# Reshaping a nanobody against a YCII-related protein

The target is a YCII-related domain-containing protein from Mycoplasmatota.

Target sequence: MKTFIYQLKLDPRLYDNHAWTDEGKKAVECHYIRLKEDFEKGIIIHVGRTEDPTYDGFGIVVFNALSIEEAKAYMLDDPAVKGGQMTAKVFPYKQAFHQ

Starting nanobody, numbered sequentially rather than by an antibody scheme: QVQLQESGGGLVQAGGSLRLSCAASGNTLSSYTMGWYRQAPGKERELVASITTSGRTKYADSVKGRFTISRDNAKNTVYLQMNSLKPEDTAVYYCAAMQPLTVGGEPSIGAYITYWGQGTQVTVSS

A model of the two together, with the target as the first chain:
Amino acid sequence: MKTFIYQLKLDPRLYDNHAWTDEGKKAVECHYIRLKEDFEKGIIIHVGRTEDPTYDGFGIVVFNALSIEEAKAYMLDDPAVKGGQMTAKVFPYKQAFHQ
Amino acid sequence: QVQLQESGGGLVQAGGSLRLSCAASGNTLSSYTMGWYRQAPGKERELVASITTSGRTKYADSVKGRFTISRDNAKNTVYLQMNSLKPEDTAVYYCAAMQPLTVGGEPSIGAYITYWGQGTQVTVSS
Repeated sequence: MKTFIYQLKLDPRLYDNHAWTDEGKKAVECHYIRLKEDFEKGIIIHVGRTEDPTYDGFGIVVFNALSIEEAKAYMLDDPAVKGGQMTAKVFPYKQAFHQ
Repeated sequence: QVQLQESGGGLVQAGGSLRLSCAASGNTLSSYTMGWYRQAPGKERELVASITTSGRTKYADSVKGRFTISRDNAKNTVYLQMNSLKPEDTAVYYCAAMQPLTVGGEPSIGAYITYWGQGTQVTVSS
């Protein structure tokens, strides 16, 4: 197992409440549920976001996978990425210190 | 849901000052990060200033040292003090209230929802 991180960015158009649809909100709900369940299963090490609601804000998912190819597939299967509410980029990741 | 109404816009000569106000109804502002955005004709809406629930501020480089954002939670109002105004500051100014999107009773991770005011015109003449 190797550790990876994917960074999530909200689609710039969704910084307008009128651009949100019920389908988009549902995708974000499914994204939250998937992350919570995979954290409880031990697949995900840490999930968080910056508390910046502007374009500078982002979320992170730190998780284990067998390869970069598997990690990318996992990221692309995220419901908010699939639905287009968020964009994401995955990187190999080194946990230096953690609790 | 929160409704926002801006006021205080108008015509001002370059070098002058204006103070914009944004009054909220339908909810309190205490749980929102508040922002001022502006949009000039033919341009995209851009962040001018923001202030977090704890009072931490952020400014666009083009307005640093000239503009000051503040909030008064007791009056449910946010302000933008604009000094040393330039013709380039001419735009419609929008108040924004921003917080995490809540789904299923939980704050989302990485998603924010933004509520916008109607906008107020600021015109800076030379």

All structures and binding effects here come from computation, not experiment.

## The CDR3 loop and the target's Trp20

The first design changes binder Tyr112 to Val. The tyrosine hydrogen-bonds to target Arg49 and rests against Asp52 and Pro53. With this change, the nanobody is predicted to bind about as strongly as before. Valine keeps the Pro53 contact and picks up target Tyr15, which suggests that the hydrogen bond is dispensable. The starting nanobody remains the template, the best design so far and the base for each new change.

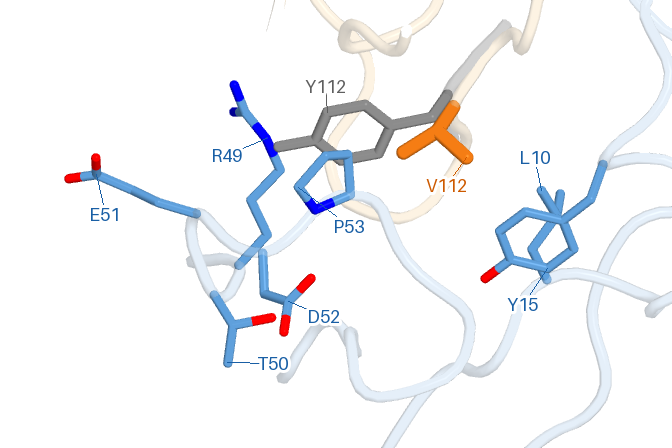
Tyr112 to Val, with the old side chain in gray, the new one in orange, and target residues including Tyr15, Arg49 and Pro53 in blue. Throughout, dashed lines are the polar contacts of just the one model drawn; the text counts only contacts that most of the models share.

Next come Leu101 to Ser and Tyr115 to Lys. The leucine lies against target Trp20, Lys25 and Val28, and the tyrosine against Asn17. This variant gives a predicted loss of affinity and has no reliable bound structure. A small polar serine probably covers that largely greasy patch poorly, though the lysine may share the blame.

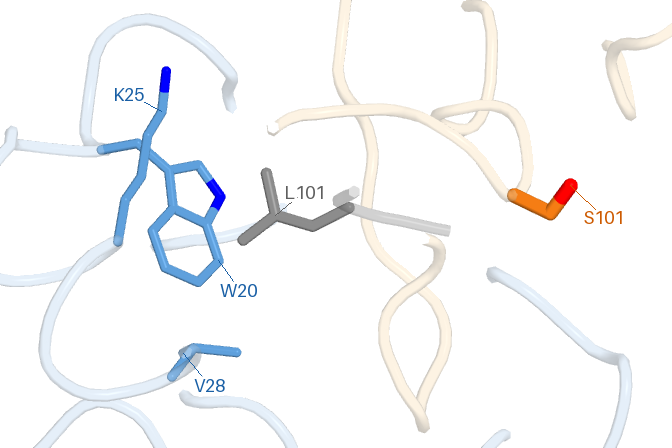
Leu101 to Ser, overlaid on the template's pose beside target Trp20, Lys25 and Val28.

Another design pairs Gly110 to Lys with Tyr112 to Pro. The glycine only grazes target Leu10, Arg49 and Met86, while the tyrosine meets Arg49, Asp52 and Pro53. In this variant the modelled interaction is weakened, and the binding geometry is uncertain. Since valine is tolerated at 112, the missing ring is a less likely cause than proline's backbone constraint or lysine's bulk and charge.

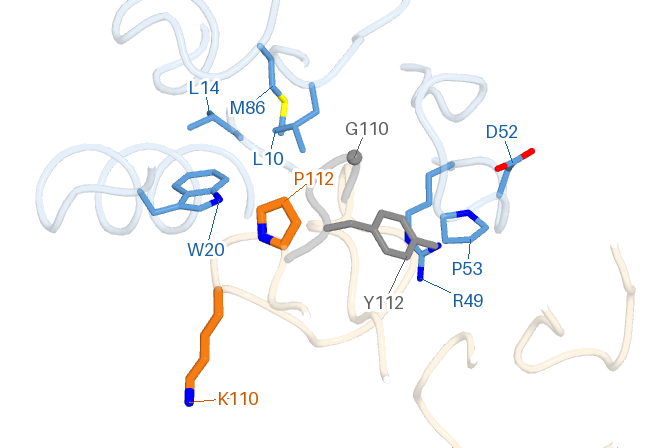
Gly110 to Lys and Tyr112 to Pro, with target Leu10, Arg49, Pro53 and Met86.

Leu101 to Ala trims the side chain on the target's Trp20 patch. It comes with Ile109 to Gly, at a residue that touches target Tyr32 and Val47 and makes a backbone hydrogen bond to His31. The pair seems to hurt predicted binding, and no convincing complex emerges. Both changes remove hydrophobic surface, and glycine may also loosen the loop.

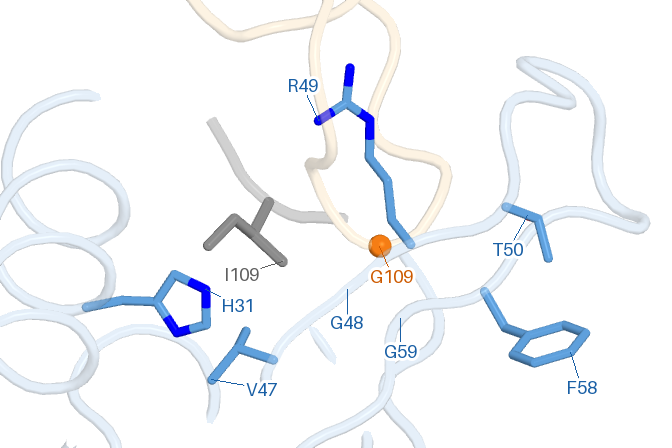
Ile109 to Gly, overlaid on the template's pose near target His31, Val47 and Arg49.

Ile113 to Leu moves a methyl branch on a side chain that touches target Asn17 and Trp20. Predicted affinity rises sharply relative to the template, and this design takes its place. Leucine stays against Trp20, and the backbone of binder Tyr112 gains a hydrogen bond to that tryptophan. Branching farther from the backbone plausibly lets the loop settle more snugly.

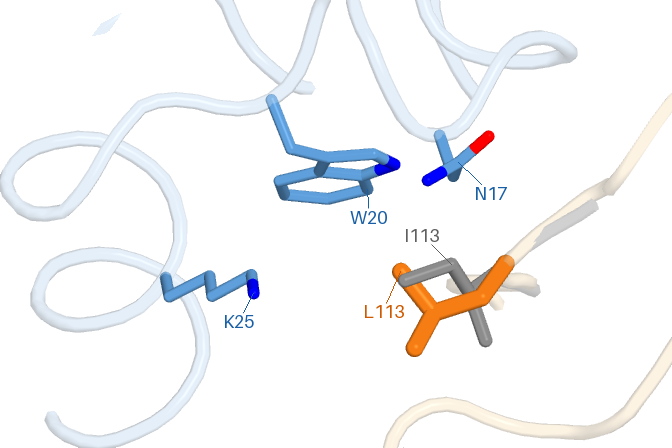
Ile113 to Leu beside target Asn17, Trp20 and Lys25.

## Position 110 and the target's strands

Gly110 to Gln puts a long polar side chain where the binder only brushes target Leu10, Arg49 and Met86. The change is expected to weaken the complex greatly. Glutamine does reach target Leu8, Phe58, Gly59 and Met86, and hydrogen-bonds to the Gly59 backbone. But binder Tyr112 loses its bond to Trp20 and its contact with Asp52, and binder Leu101 leaves Lys25. Making room for glutamine may cost the loop more than it gains.

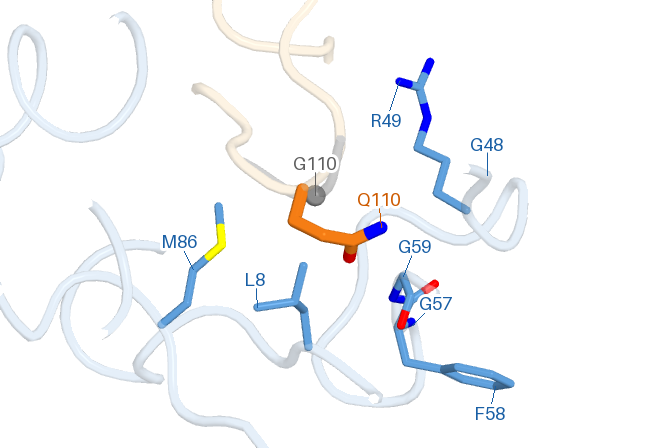
Gly110 to Gln among target Leu8, Phe58, Gly59 and Met86.

The next design combines Gly110 to Gln with Met98 to Phe, replacing a methionine that rests on target Pro53. Changed this way, the nanobody is predicted to bind more strongly, and both changes enter the template. Phenylalanine spans target Tyr15, Pro53 and Thr54, while glutamine now touches Phe58 and bonds to the Asp52 backbone. Only Phe98 separates this design from the previous one, so it accounts for the turnaround, probably because its broad ring covers more surface.

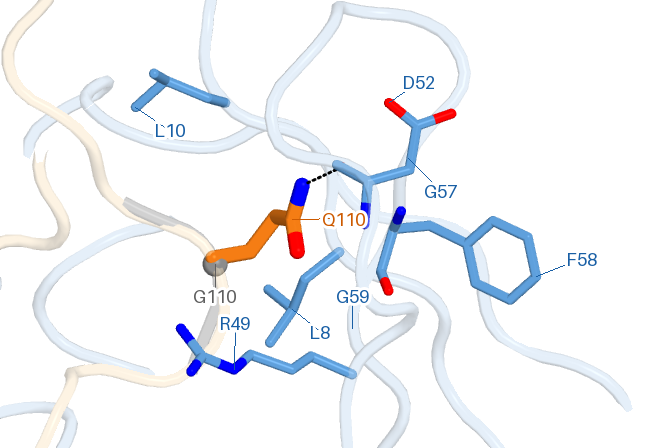
Gly110 to Gln with target Asp52, Gly57, Phe58 and Gly59.

## The flanks of CDR3 and a site in CDR1

Val103 to Ile and Thr114 to Leu alter opposite sides of the loop. The valine touches target Glu29 and Tyr32, and the threonine touches Tyr15 and makes a backbone hydrogen bond to Asn17. The result is a large predicted loss of affinity. Ile103 gives up Tyr32 and Leu114 gives up Tyr15, while hydrogen bonds from binder Ser108 and Trp116 disappear too. The larger side chains may unseat the loop.

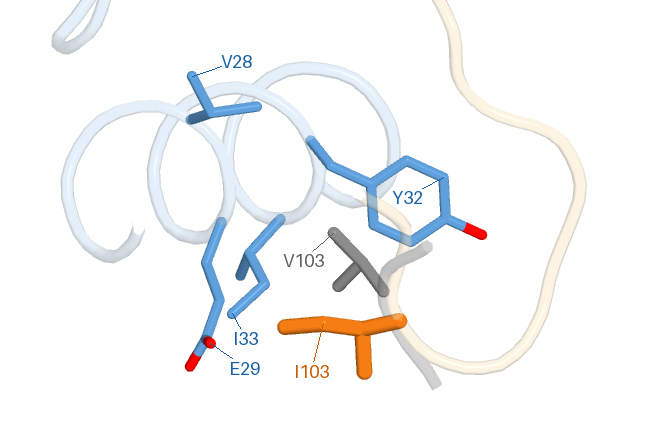
Val103 to Ile beside target Val28, Glu29, Tyr32 and Ile33.

Glu106 to Arg reverses a charge that just reaches target Tyr32, and Thr114 to Tyr adds a ring beside target Tyr15 and Asn17. In this variant the computed interaction is weakened. Arginine forms a salt bridge with target Glu29 and tyrosine bonds to the Pro53 backbone, yet binder Phe98 loses Tyr15, and binder Leu47 and Lys58 lose their hold on Thr54. The displaced contacts may matter more than the new ones.

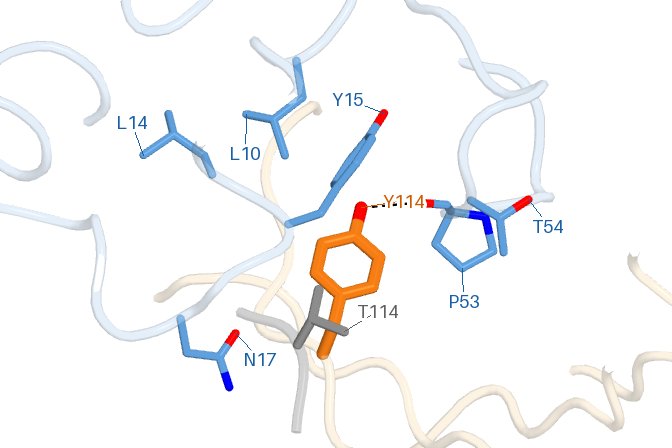
Thr114 to Tyr with target Tyr15, Asn17, Pro53 and Thr54.

Thr102 to Tyr comes with Ser108 to Ala. The threonine has no lasting contact with the target, and the serine bonds to target Arg49 through its backbone. The pair seems to help predicted binding and joins the template. Alanine keeps the backbone bond, and tyrosine makes no consistent contact. Binder Gln110 trades its Asp52 bond for contact with target Lys9, and binder Tyr112 reaches Leu10. The benefit may come through loop shape, and neither change can be credited alone.

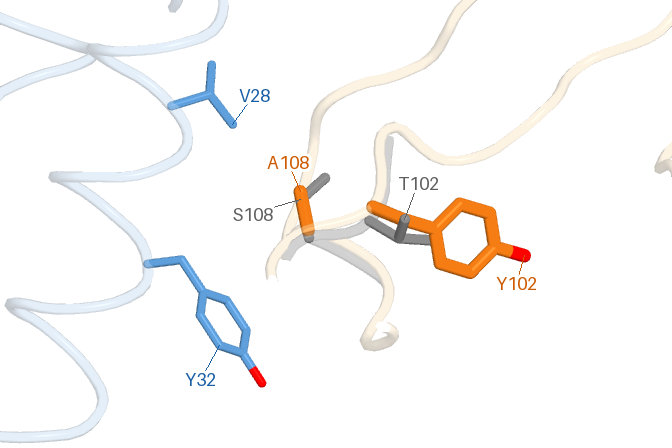
Thr102 to Tyr and Ser108 to Ala, with target Val28 and Tyr32.

Thr114 to Val swaps a hydroxyl for a methyl beside target Tyr15 and Asn17, while Tyr115 to Gly removes a ring that now only skims Asn17. Predicted affinity falls far below the template's, with no dependable bound structure. The hydroxyl may matter, or glycine may leave the base of the loop too flexible.

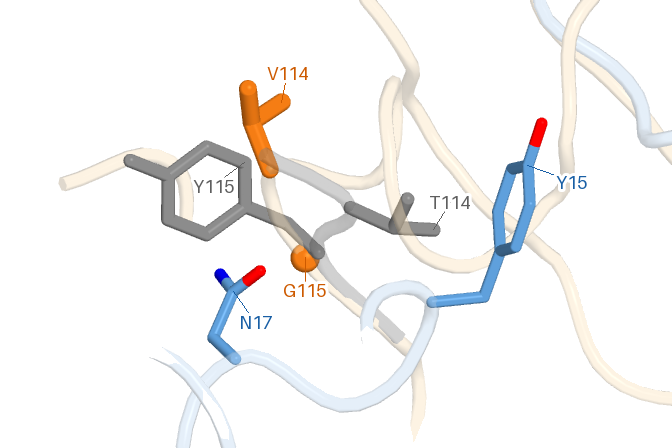
Thr114 to Val and Tyr115 to Gly, overlaid on the template's pose near target Tyr15 and Asn17.

Leu29 to Ile, in CDR1, and Gln99 to His, in CDR3, change binder residues that make no regular contact with the target. Together they are expected to strengthen the complex, and both are carried forward. Neither new residue engages the target, so direct contacts do not explain the gain. The effect may be indirect: binder Val103 adds target Val28, and binder Gln110 adds Leu8 and a hydrogen bond to the Gly59 backbone.

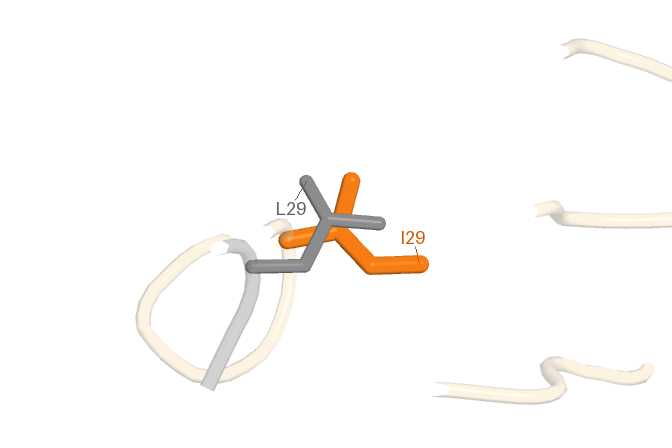
Leu29 to Ile, with no target residue near enough to draw.

Phe98 to Arg replaces the ring lying on target Tyr15, Pro53 and Thr54, and Tyr115 to His alters a glancing contact with Asn17. With these changes, the nanobody is predicted to bind much less strongly, and it cannot be placed with confidence. A flexible, charged arginine is probably a poor substitute for that ring, although histidine may contribute.

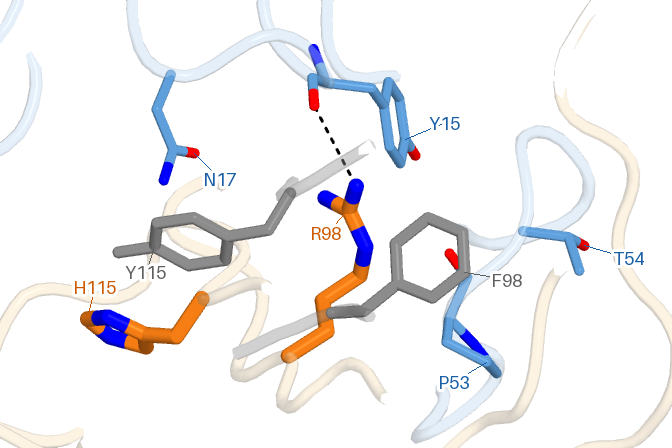
Phe98 to Arg and Tyr115 to His, with target Tyr15, Asn17, Pro53 and Thr54.

## CDR2 and the target's acidic loop

Lys58 to His, in CDR2, is paired with Gly104 to Asn. The lysine forms salt bridges with target Asp52 and Asp56 and a hydrogen bond with Thr54, while the glycine hardly reaches Glu29. This variant brings a large predicted loss of affinity. Neither replacement holds a contact with the target. Histidine is shorter than lysine and mostly neutral, so the lost salt bridges are the likeliest cause.

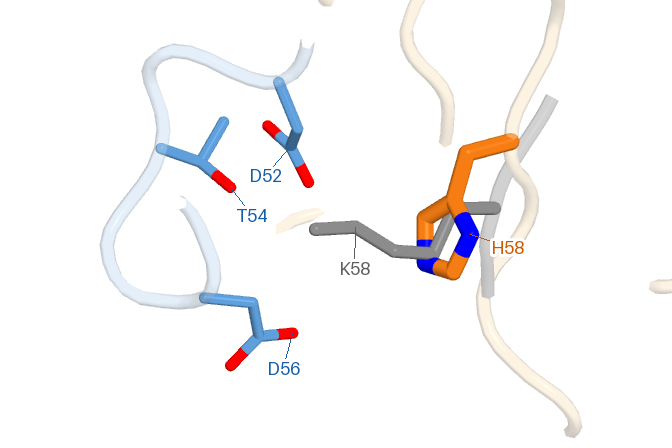
Lys58 to His with target Asp52, Thr54 and Asp56.

## Around the target's Trp20 and Tyr32

Ala111 to Phe and Leu113 to Thr both change residues lying on target Trp20, with the leucine also touching Asn17. In this variant the modelled interaction is greatly weakened, and no trustworthy pose appears. Phenylalanine may crowd the tryptophan, while threonine offers it less hydrophobic surface.

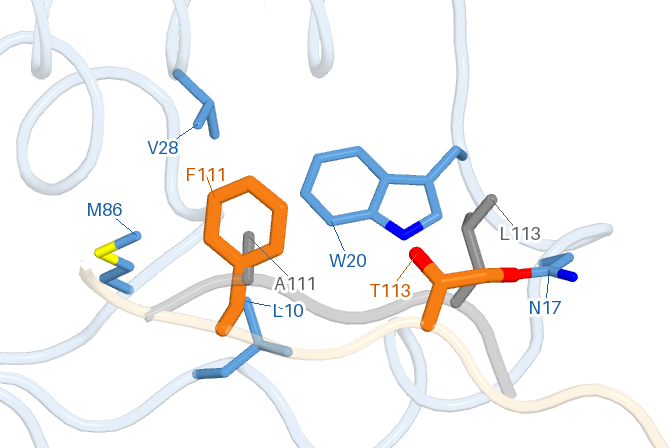
Ala111 to Phe and Leu113 to Thr, with target Asn17, Trp20 and Val28.

Pro107 to Ile replaces a proline in faint contact with target Tyr32 and Arg49, and Thr114 to Ile changes the neighbor of target Tyr15 and Asn17. The pair seems to hurt predicted binding badly. Ile107 meets Tyr32 and Ile114 keeps the threonine's contacts, but the whole nanobody shifts. Its Phe98 loses target Tyr15 and Thr54, and its Lys58 loses the Thr54 bond. Either original residue may help hold the loop in position.

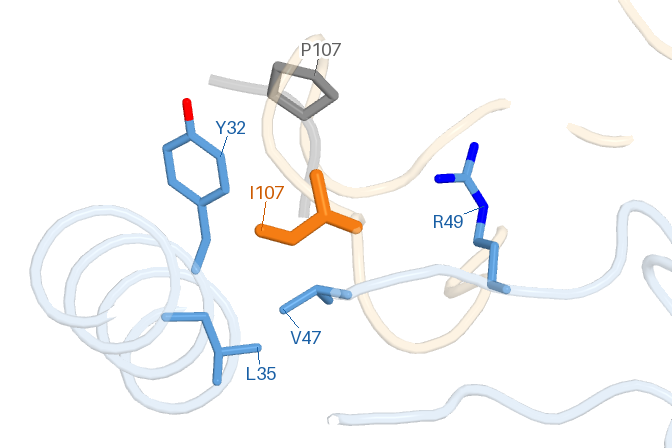
Pro107 to Ile near target Tyr32 and Arg49, with the template overlaid on the new pose.

Glu106 to Leu removes a charge now resting on target Tyr32, and Leu113 to Ile restores the starting residue beside target Asn17 and Trp20. Predicted affinity drops steeply relative to the template, and the bound arrangement is unclear. This fits the earlier preference for leucine at 113, though the change at 106 may add to the loss.

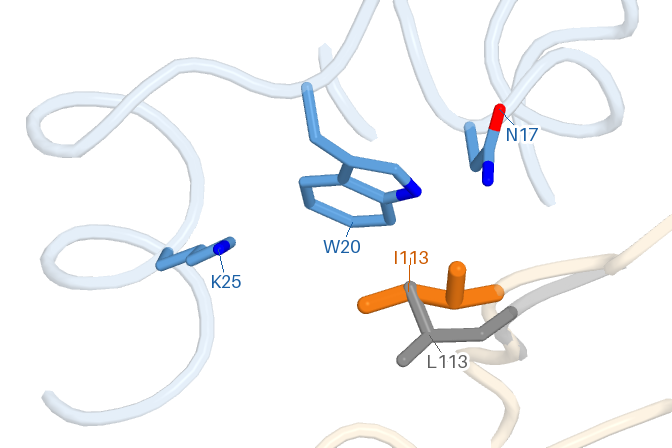
Leu113 to Ile with target Asn17, Trp20 and Lys25.

Phe98 to Met takes the ring off target Tyr15, Pro53 and Thr54, while Leu101 to Pro replaces the side chain on Trp20, Lys25 and Val28. These changes are expected to weaken the complex greatly, and they yield no credible pose. Both probably sacrifice packing, and proline may also distort the loop.

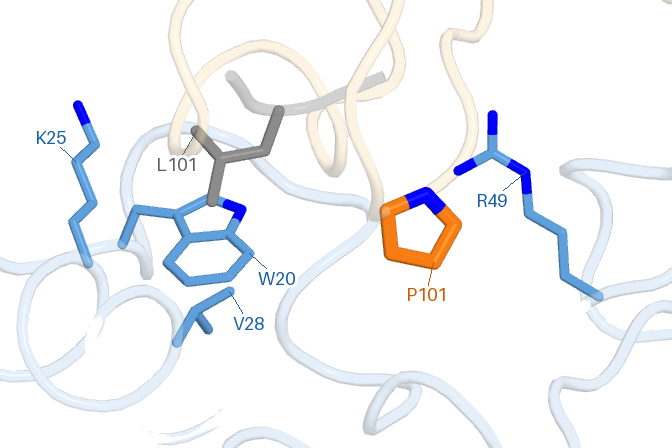
Leu101 to Pro, overlaid on the template's pose beside target Trp20, Lys25 and Val28.

## What this target wants

The best design carries Leu29 to Ile, Met98 to Phe, Gln99 to His, Thr102 to Tyr, Ser108 to Ala, Gly110 to Gln and Ile113 to Leu. It is predicted to bind far better than the start, with a confidently modelled interface.

Its sequence: QVQLQESGGGLVQAGGSLRLSCAASGNTISSYTMGWYRQAPGKERELVASITTSGRTKYADSVKGRFTISRDNAKNTVYLQMNSLKPEDTAVYYCAAFHPLYVGGEPAIQAYLTYWGQGTQVTVSS

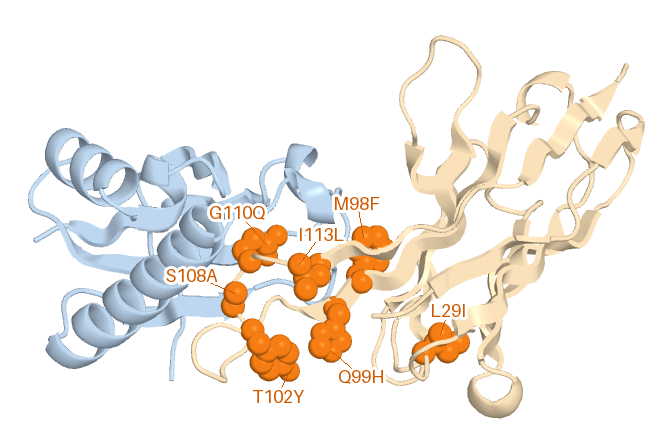
The final complex, with the target in pale blue, the nanobody in pale orange and the changed side chains as orange spheres.

The predictions favor well-fitted hydrophobic side chains around target Trp20: leucine at binder positions 101 and 113, with a small alanine at 111. They favor phenylalanine at 98 across target Tyr15, Pro53 and Thr54, and a long, positive lysine at 58 for target Asp52 and Asp56. Binder Val103 and Ile109 cover target Tyr32, while the backbone at 108 and 109 holds Arg49. Glutamine at 110 can hydrogen-bond to the target's backbone, but it appears in favored designs only alongside Phe98. Position 112 tolerates valine, at least in the starting nanobody.

The predictions argue against putting proline or glycine into the loop's contact positions, shrinking Leu101, placing a positive charge at 98 or 110, and replacing Thr114, though all of that evidence comes from paired changes. Above all, they favor keeping the loop's existing grip: a new salt bridge or hydrogen bond can come with weaker predicted binding when established contacts are lost elsewhere.